The binder, a nanobody, covers a surface of a DUF484 domain-containing protein where a helix bearing acidic and aromatic side chains lies beside a partly hydrophobic loop. All structures here are modelled, and every effect on binding is a computed judgement of the interface, not a measurement.

Target sequence: MTDFTTQPGAAPDAMDRAMLRQMLIENPYWVREDAELLSHIAGASAAEGVADLGFVVREKLLREVRTLKQRQRAIADHARNNLALLARTQAFVLSLMECDDLDALDYMLAWEAPAALGVEKVRLFLEGATPMIVSESIHACGYGLADELLGDENDFTGACAPRTSRTLYGSEMGSHALCRIEAAGRNGLLALAANEADQFHTGQGTEILNFTARAIERLLDRWLSET

Starting nanobody: EVQLVESGGGVVQPGGSLRLSCAASGSTSGIGAMYWYRQAAGIERELIATIMKNGETRYVDSVKGRFTISRDNSENTMYLQMNSLRAEDTGLYYCAATVPRGKLSRRYWGQGTLVTVSS

Here is the predicted structure of the unmutated complex.
């Protein structure tokens, strides 16, 4: 039997706690395998600040790991979706460059653009083109529509008010994205509409919308300019 | 100007066939794209098929494989062959055509022809 050093002079209660502590160190399994004891320890108030730190720390860490894994998964999903949308948009804009006239552009906006841009409808408005164009996707509108909807801004993303939705799309849409068009001495508007109210939201990046709008402007300049 | 007149509508049994025609008259030189629209009761008019001057065609999924759009540029006439008709195809069918007007285009509409699919 190996000697253990015992210091004399310990208080009875302090000695009893020291013995209990040593017994728990030597027999860790009787506490870990006693569900009722662990439940009492785990349920102790934080008023003393030390109820089952091993269990509490482990549970906190497990919750943090789950949260971090969920965040990592969400980031990866967003990145994958953004790359897919960019690739479709690039292919669509390249196809736009092959349009020969306004009919070809209207065809592309009606049949190809919704799928490529992931929206329900795509419409192009040209101000002051009266008594002019009523086509499927290219619409004449009154002067000042873009200024009325955008004010001083170049673009907008967000919820679509019912009256605006009926005016622009002929039906109720949940959200939309708008971008100013300026081509061939005309003001105008590129509008993308979605059924879901939260597909477009304020503060959303508009780089893809603006790139598409600039491509359309160059086509319109080519066909509608008088130079 | 341009006038579009649809014909060929009528009553047909489910599974039957109809052929619609759309004849353009007036100042018809330069007709671009031509279209068929369908309007069911209580629903806004919907585009169902497009045919470009060069013959390229597109259809909505609900009619793809059953309907065929075609055109005769020499007679300025468009056709819609409707096969395997369903009750859901019942509605007023409109043709439309795009005509160049200066640097822009104008779309002209027909008055519609009624198609009823019922037993």
């Amino acid at each position: 039997m190996t000697d253990f050093t015992t210091q004399p002079g310990a208080a009875p209660d302090a000695m009893d706690r020291a013995m209990l502590r040593q017994m728990l160190i030597e027999n860790p399994y009787w506490v870990r395998e006693d569900a009722e004891l662990l439940s009492h320890i785990a349920g102790a108030s934080a008023a003393e600040g030390v109820a089952d730190l091993g269990f509490v720390v482990r549970e906190k860490l497990l919750r943090e790991v789950r949260t971090l894994k969920q965040r990592q998964r969400a980031i990866a999903d967003h990145a994958r979706n953004n790359l897919a949308l960019l690739a479709r948009t690039q292919a669509f804009v390249l196809s736009l460059m092959e349009c020969d006239d306004l009919d070809a552009l209207d065809y592309m906006l009606a049949w190809e653009a919704p799928a490529a841009l992931g929206v329900e409808k795509v419409r192009l408005f040209l101000e002051g083109a009266t008594p002019m164009i009523v086509s499927e996707s290219i619409h004449a509108c009154g002067y000042g529509l873009a200024d009325e909807l955008l004010g001083d801004e170049n673009d907008f993303t967000g919820a679509c008010a019912p009256r605006t939705s009926r005016t622009l799309y002929g039906s109720e849409m949940g959200s939309h994205a708008l971008c100013r068009i300026e081509a061939a001495g005309r003001n105008g508007l590129l509008a993308l509409a979605a059924n879901e109210a939260d597909q477009f939201h304020t503060g959303q990046g508009t780089e893809i919308l603006n790139f598409t709008a600039r491509a359309i402007e160059r086509l319109l300049d080519r066909w509608l300019s008088e130079t | 100007e341009v006038q579009l007149v649809e014909s060929g509508g009528g009553v047909v049994q489910p599974g039957g066939s109809l052929r619609l025609s759309c004849a353009a008259s007036g100042s018809t030189s330069g007709i671009g794209a031509m279209y068929w629209y369908r309007q069911a009761a209580g629903i806004e008019r919907e585009l169902i098929a497009t045919i470009m001057k060069n013959g390229e065609t597109r259809y909505v999924d609900s009619v793809k494989g059953r309907f065929t759009i075609s055109r005769d540029n020499s007679e300025n006439t468009m056709y819609l062959q409707m096969n395997s008709l369903r009750a859901e195809d019942t509605g007023l069918y409109y043709c439309a055509a795009t005509v160049p007007r200066g640097k822009l285009s104008r779309r002209y509409w027909g008055q519609g022809t009624l198609v009823t699919v019922s037993s």

Residues are numbered sequentially along each chain, not by an antibody scheme, and belong to the binder unless marked as the target's.

## Positions 52 and 104

What does Met52Ile + Leu104Trp do to the starting design?

Prediction: Binding is far weaker, and the mutant has no reliable pose. Met52 in CDR2 originally rests on target Asp103 and Tyr107, and Leu104 in CDR3 on target Met132 and Leu224. Either new shape may fit poorly.

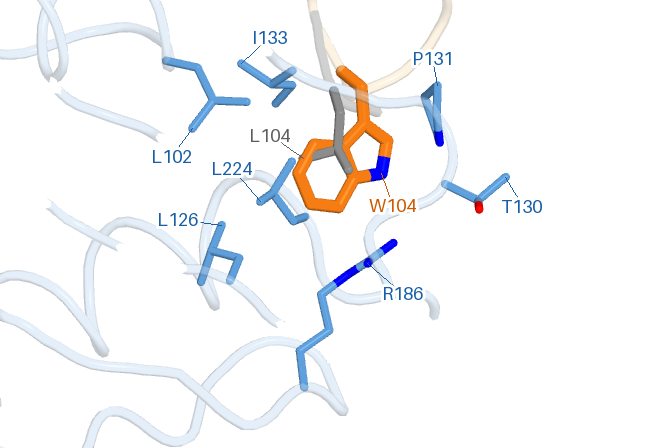
Leu104Trp near target Leu102, Ile133 and Leu224, with the old side chain gray, the new one orange and target residues blue. Only one of the repeated predictions is pictured each time, with dashes for its possible hydrogen bonds; a bond that most other predictions lack is treated as absent in the text.

## Positions 56 and 57

How does Glu56Asp + Thr57Ser fare?

Prediction: The pair improves binding and becomes the best design so far. In CDR2, Asp56 gives up the glutamate's hydrogen bond and packing with target Tyr107, while Ser57 gains a backbone hydrogen bond to it. Thr98 trades packing for a hydrogen bond with target Asp103. Neither substitution can be credited alone.

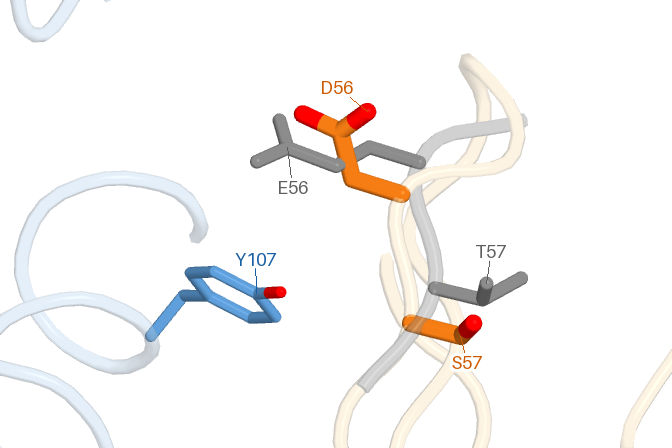
Glu56Asp + Thr57Ser beside target Tyr107.

## Position 32

What follows from Gly32Asn in CDR1?

Prediction: Binding weakens. Asn32 hydrogen-bonds to target Asp101 and Asp103, and Ser105 also bonds to the latter, but Ala33 loses its backbone bond there. Replacing the flexible glycine may distort the loop.

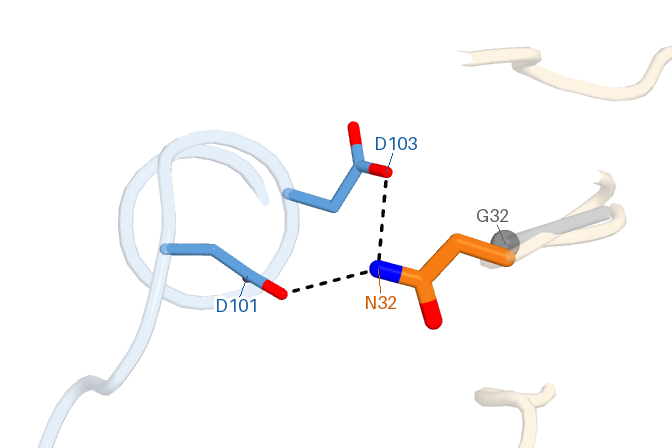
Gly32Asn with target Asp101 and Asp103.

## Position 57

What about Ser57Trp?

Prediction: It is tolerated, with no clear gain, so Ser57 stays. Both residues bond to target Tyr107 through their backbone, which may be why side-chain size matters little.

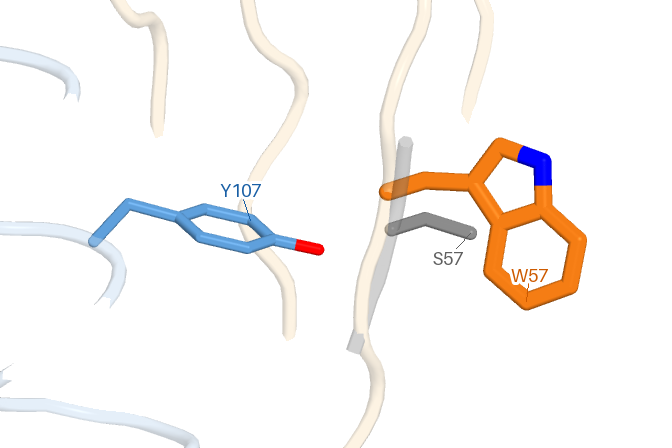
Ser57Trp next to target Tyr107.

## Positions 56 and 98

How does Asp56Tyr + Thr98Asn compare?

Prediction: This mutant impairs binding. Tyr56 loses the aspartate's faint contact with target Tyr107, while Asn98 in CDR3 keeps the hydrogen bond to target Asp103. Ala33 and Met52 even gain packing, so the contacts leave the decline unexplained.

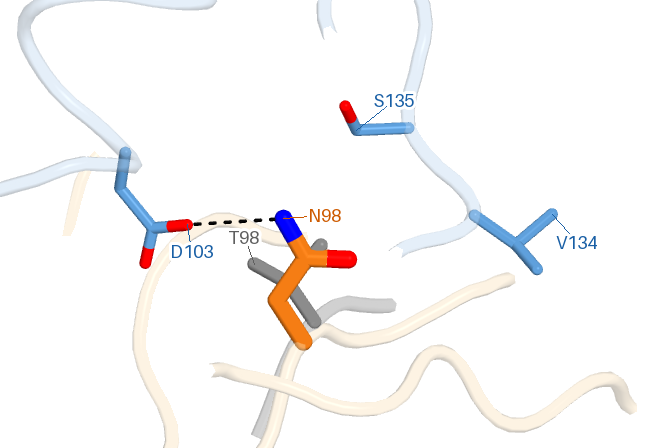
Thr98Asn among target Asp103, Val134 and Ser135.

## Position 52

What happens with Met52Trp?

Prediction: It is severely damaging, and the nanobody cannot be placed with confidence. Flexible methionine lies against target Asp103 and Tyr107, where a large, rigid indole probably cannot follow the helix surface.

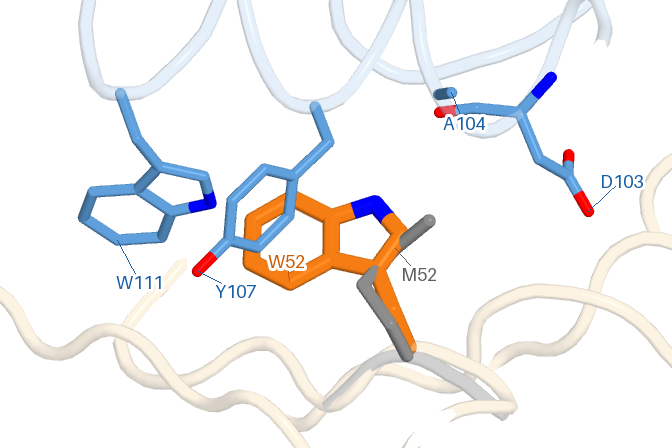
Met52Trp overlaid on the earlier pose, with target Asp103, Ala104, Tyr107 and Trp111.

## Position 106

What does the charge reversal Arg106Glu do?

Prediction: It strengthens binding and is carried forward. This CDR3 position loses a backbone hydrogen bond with target Met132 and now only grazes target Val134, while Leu104 leaves target Ile133. These losses do not explain the gain.

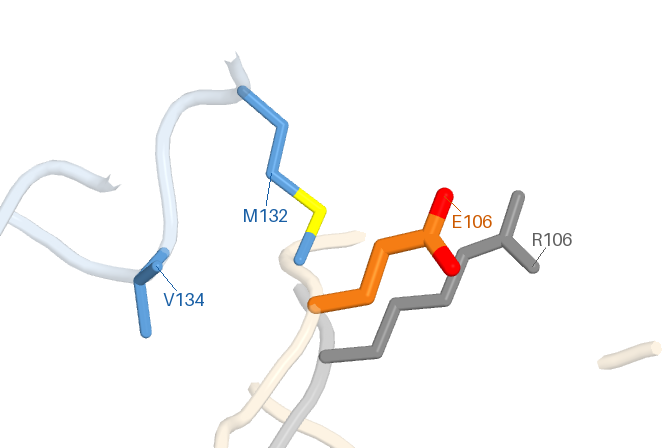
Arg106Glu beside target Met132 and Val134.

## Position 103

How does Lys103Leu affect the complex?

Prediction: Binding becomes much weaker, with no dependable pose. Lys103 in CDR3 lies against target Leu224. Although that partner is hydrophobic, the lysine's reach or charged tip may be needed.

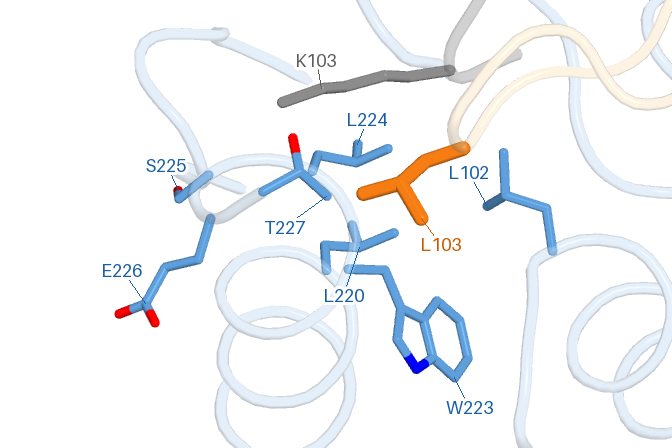
Lys103Leu overlaid on the earlier pose, near target Leu224, Ser225 and Glu226.

## Position 56

What is the effect of Asp56Gly?

Prediction: It weakens binding. Both residues only brush target Tyr107, and Glu106 gains packing against target Met132, so contacts offer little explanation. Glycine may leave CDR2 too mobile.

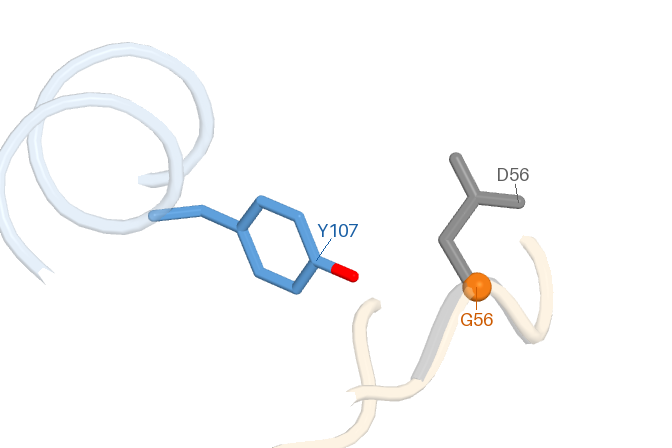
Asp56Gly near target Tyr107.

## Position 35

Where does Tyr35Asp lead?

Prediction: Binding is greatly impaired, and the pose is uncertain. Tyr35 in CDR1 hydrogen-bonds to target Asp106. Aspartate is probably too short to replace it, and brings negative charge toward an acidic patch.

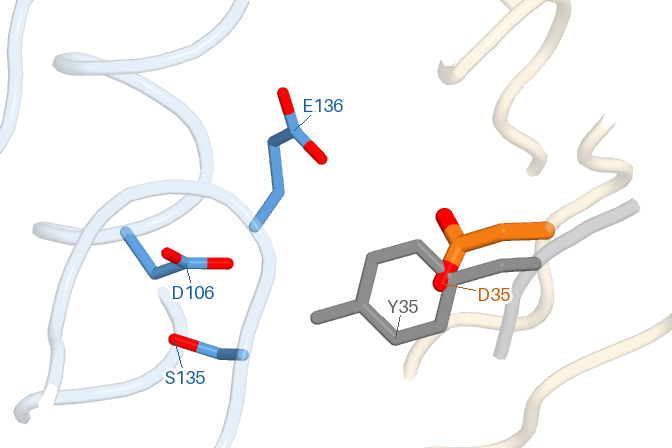
Tyr35Asp with target Asp106, Ser135 and Glu136.

## Positions 103 and 104

What comes of Lys103Met + Leu104Tyr?

Prediction: The pair is highly damaging and yields no trustworthy pose. Beforehand, Lys103 touches target Leu224, and Leu104 touches target Leu102 and Met132. The lost charge, the larger ring or both could be responsible.

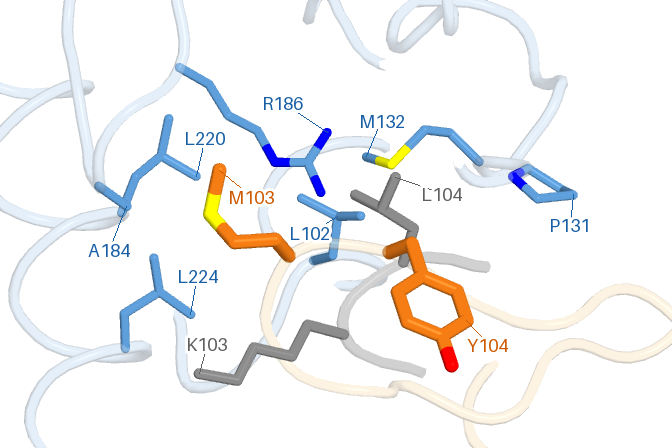
Lys103Met + Leu104Tyr among target Leu102, Met132 and Leu224.

## Positions 33 and 58

How does the design respond to Ala33Ser + Arg58Tyr?

Prediction: Binding weakens sharply, leaving the placement in doubt. Ala33 normally packs and backbone-bonds with target Asp103, while Arg58 in CDR2 lies across target Tyr107 and Trp111 and forms a salt bridge with target Glu112. Tyrosine cannot make that bridge, though Ser33 may also contribute.

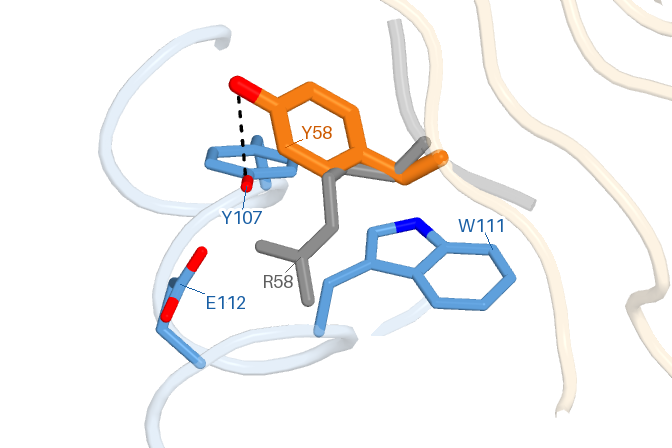
Arg58Tyr with target Tyr107, Trp111 and Glu112.

## Position 52 again

What does Met52Val change?

Prediction: It greatly weakens binding. Val52 still meets target Tyr107 but no longer reaches target Asp103. New hydrogen bonds, from Arg58 to target Tyr107 and from Lys103 to the backbone of target Glu226, do not compensate. Taken with tryptophan's result, this suggests a need for a long, slender side chain.

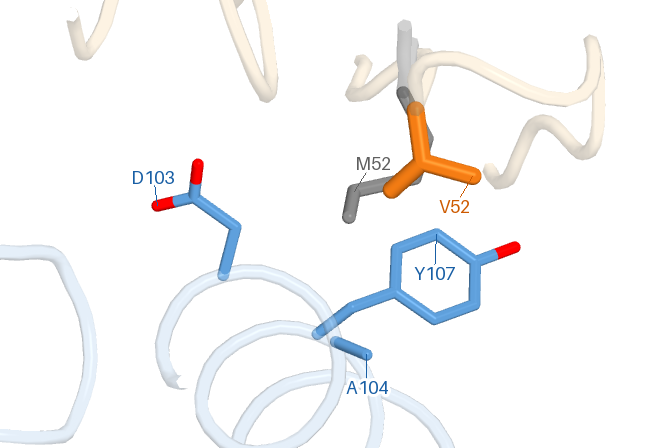
Met52Val beside target Asp103, Ala104 and Tyr107.

## Position 107

How does Arg107Leu fare?

Prediction: It is strongly advantageous and joins the best design so far. Arg107 in CDR3 has a salt bridge with target Glu136 and a hydrogen bond to the backbone of target Ser135. Leu107 instead pairs its backbone with those of target Ile133 and Val134, and packs against target Ile133 and Ser135. Arg101 and Glu106 gain contact with target Met132, and Leu104 with target Val134. The smaller, nonpolar side chain seems to let CDR3 settle along this loop.

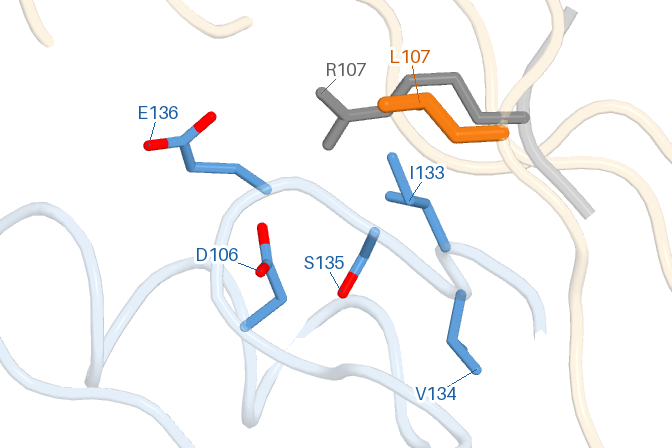
Arg107Leu with target Ile133, Val134, Ser135 and Glu136.

## Positions 56 and 104

What results from Asp56Glu + Leu104Phe?

Prediction: Binding is weaker. Glu56 gains packing against target Tyr107, but Phe104 leaves the leucine's partners, target Leu102, Met132, Val134 and Leu224, for target Pro131 and Ile133. Neighboring CDR3 residues gain contacts with target Val134 but lose packing with target Met132 and a backbone bond with target Ile133. The ring may displace the loop, though its effect is not isolated.

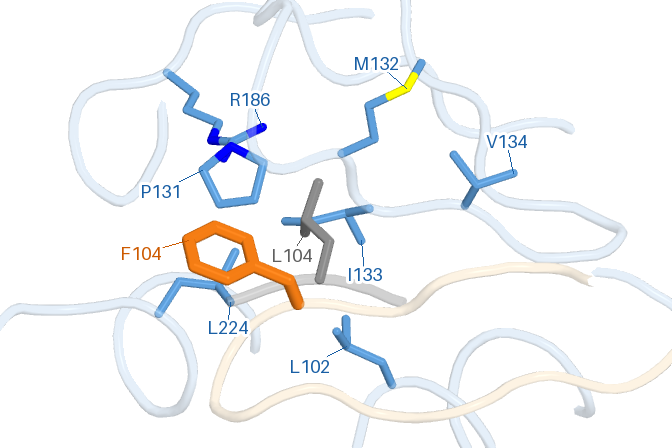
Leu104Phe near target Pro131, Met132 and Ile133.

## Positions 35 and 50

What does Tyr35Arg + Thr50Tyr do?

Prediction: It impairs binding severely. Arg35 forms a salt bridge with target Asp106, and Tyr50 in CDR2 hydrogen-bonds to target Asp103 and Asp106. However, the threonine's packing and hydrogen bond with target Trp111 disappear, as does the bond from Ser57 to target Tyr107. The new polar contacts may not repay a disturbed fit on the aromatic patch.

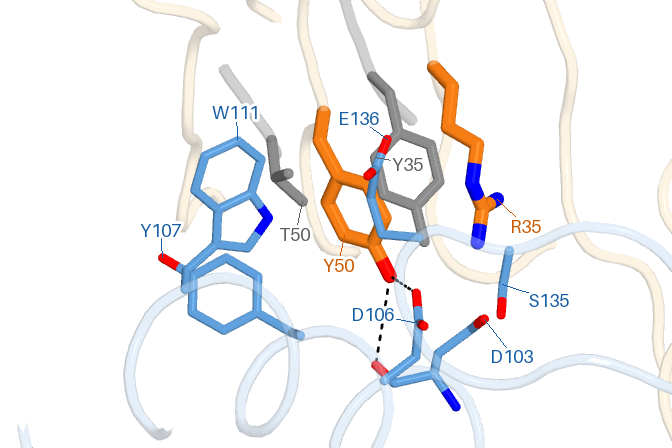
Tyr35Arg + Thr50Tyr with target Asp103, Asp106, Tyr107 and Trp111.

## Position 105

How does Ser105Lys compare?

Prediction: Binding is essentially unchanged, and Ser105 is retained. The serine in CDR3 makes only glancing contacts, whereas lysine forms a salt bridge with target Asp103. Leu104 loses contact with target Val134, perhaps offsetting that gain.

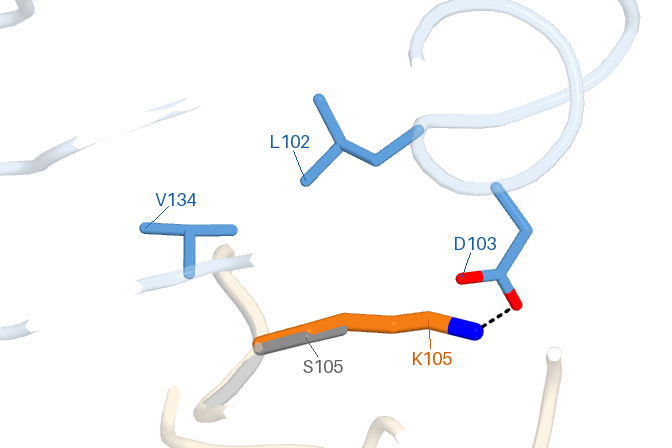
Ser105Lys near target Leu102, Asp103 and Val134.

## The best design

The best design overall carries Glu56Asp + Thr57Ser + Arg106Glu + Arg107Leu. Its interface is confidently modelled, and predicted binding is far stronger than at the start.

Its sequence: EVQLVESGGGVVQPGGSLRLSCAASGSTSGIGAMYWYRQAAGIERELIATIMKNGDSRYVDSVKGRFTISRDNSENTMYLQMNSLRAEDTGLYYCAATVPRGKLSELYWGQGTLVTVSS

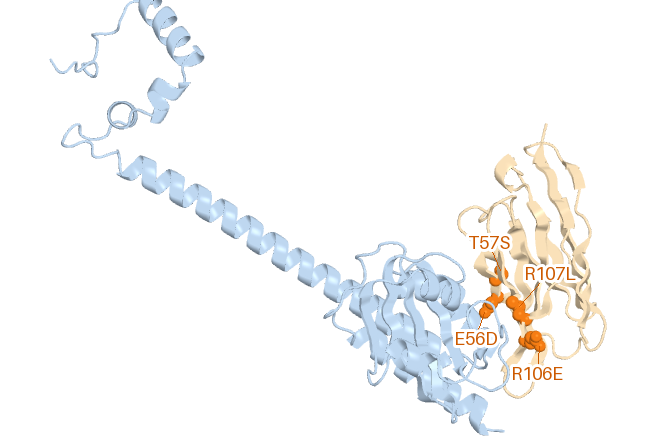
The whole complex, with the target pale blue, the binder pale orange and side chains that differ from the start as orange spheres.

## What does this target want from a binder?

Along the helix, the predictions favor a slender, flexible Met52 against target Asp103 and Tyr107, and Tyr35 reaching target Asp106. Small, polar Thr50 and positively charged Arg58 cover target Tyr107 and Trp111, though each is varied only in a pair. Asp56 and Ser57 are favored together, and position 57 also accepts tryptophan.

Along the target's loop, they favor close CDR3 backbone pairing, with a compact hydrophobic residue such as leucine at 107 and glutamate over arginine at 106. Lys103 and aliphatic Leu104 are best kept beside target Leu224.

They disfavor tryptophan or valine at 52, aspartate at 35, leucine at 103, asparagine at 32 and glycine at 56. Every mutant with an aromatic residue at 104 also has weaker predicted binding, although each carries a second substitution. On this surface, overall fit appears to matter more than an added hydrogen bond or salt bridge.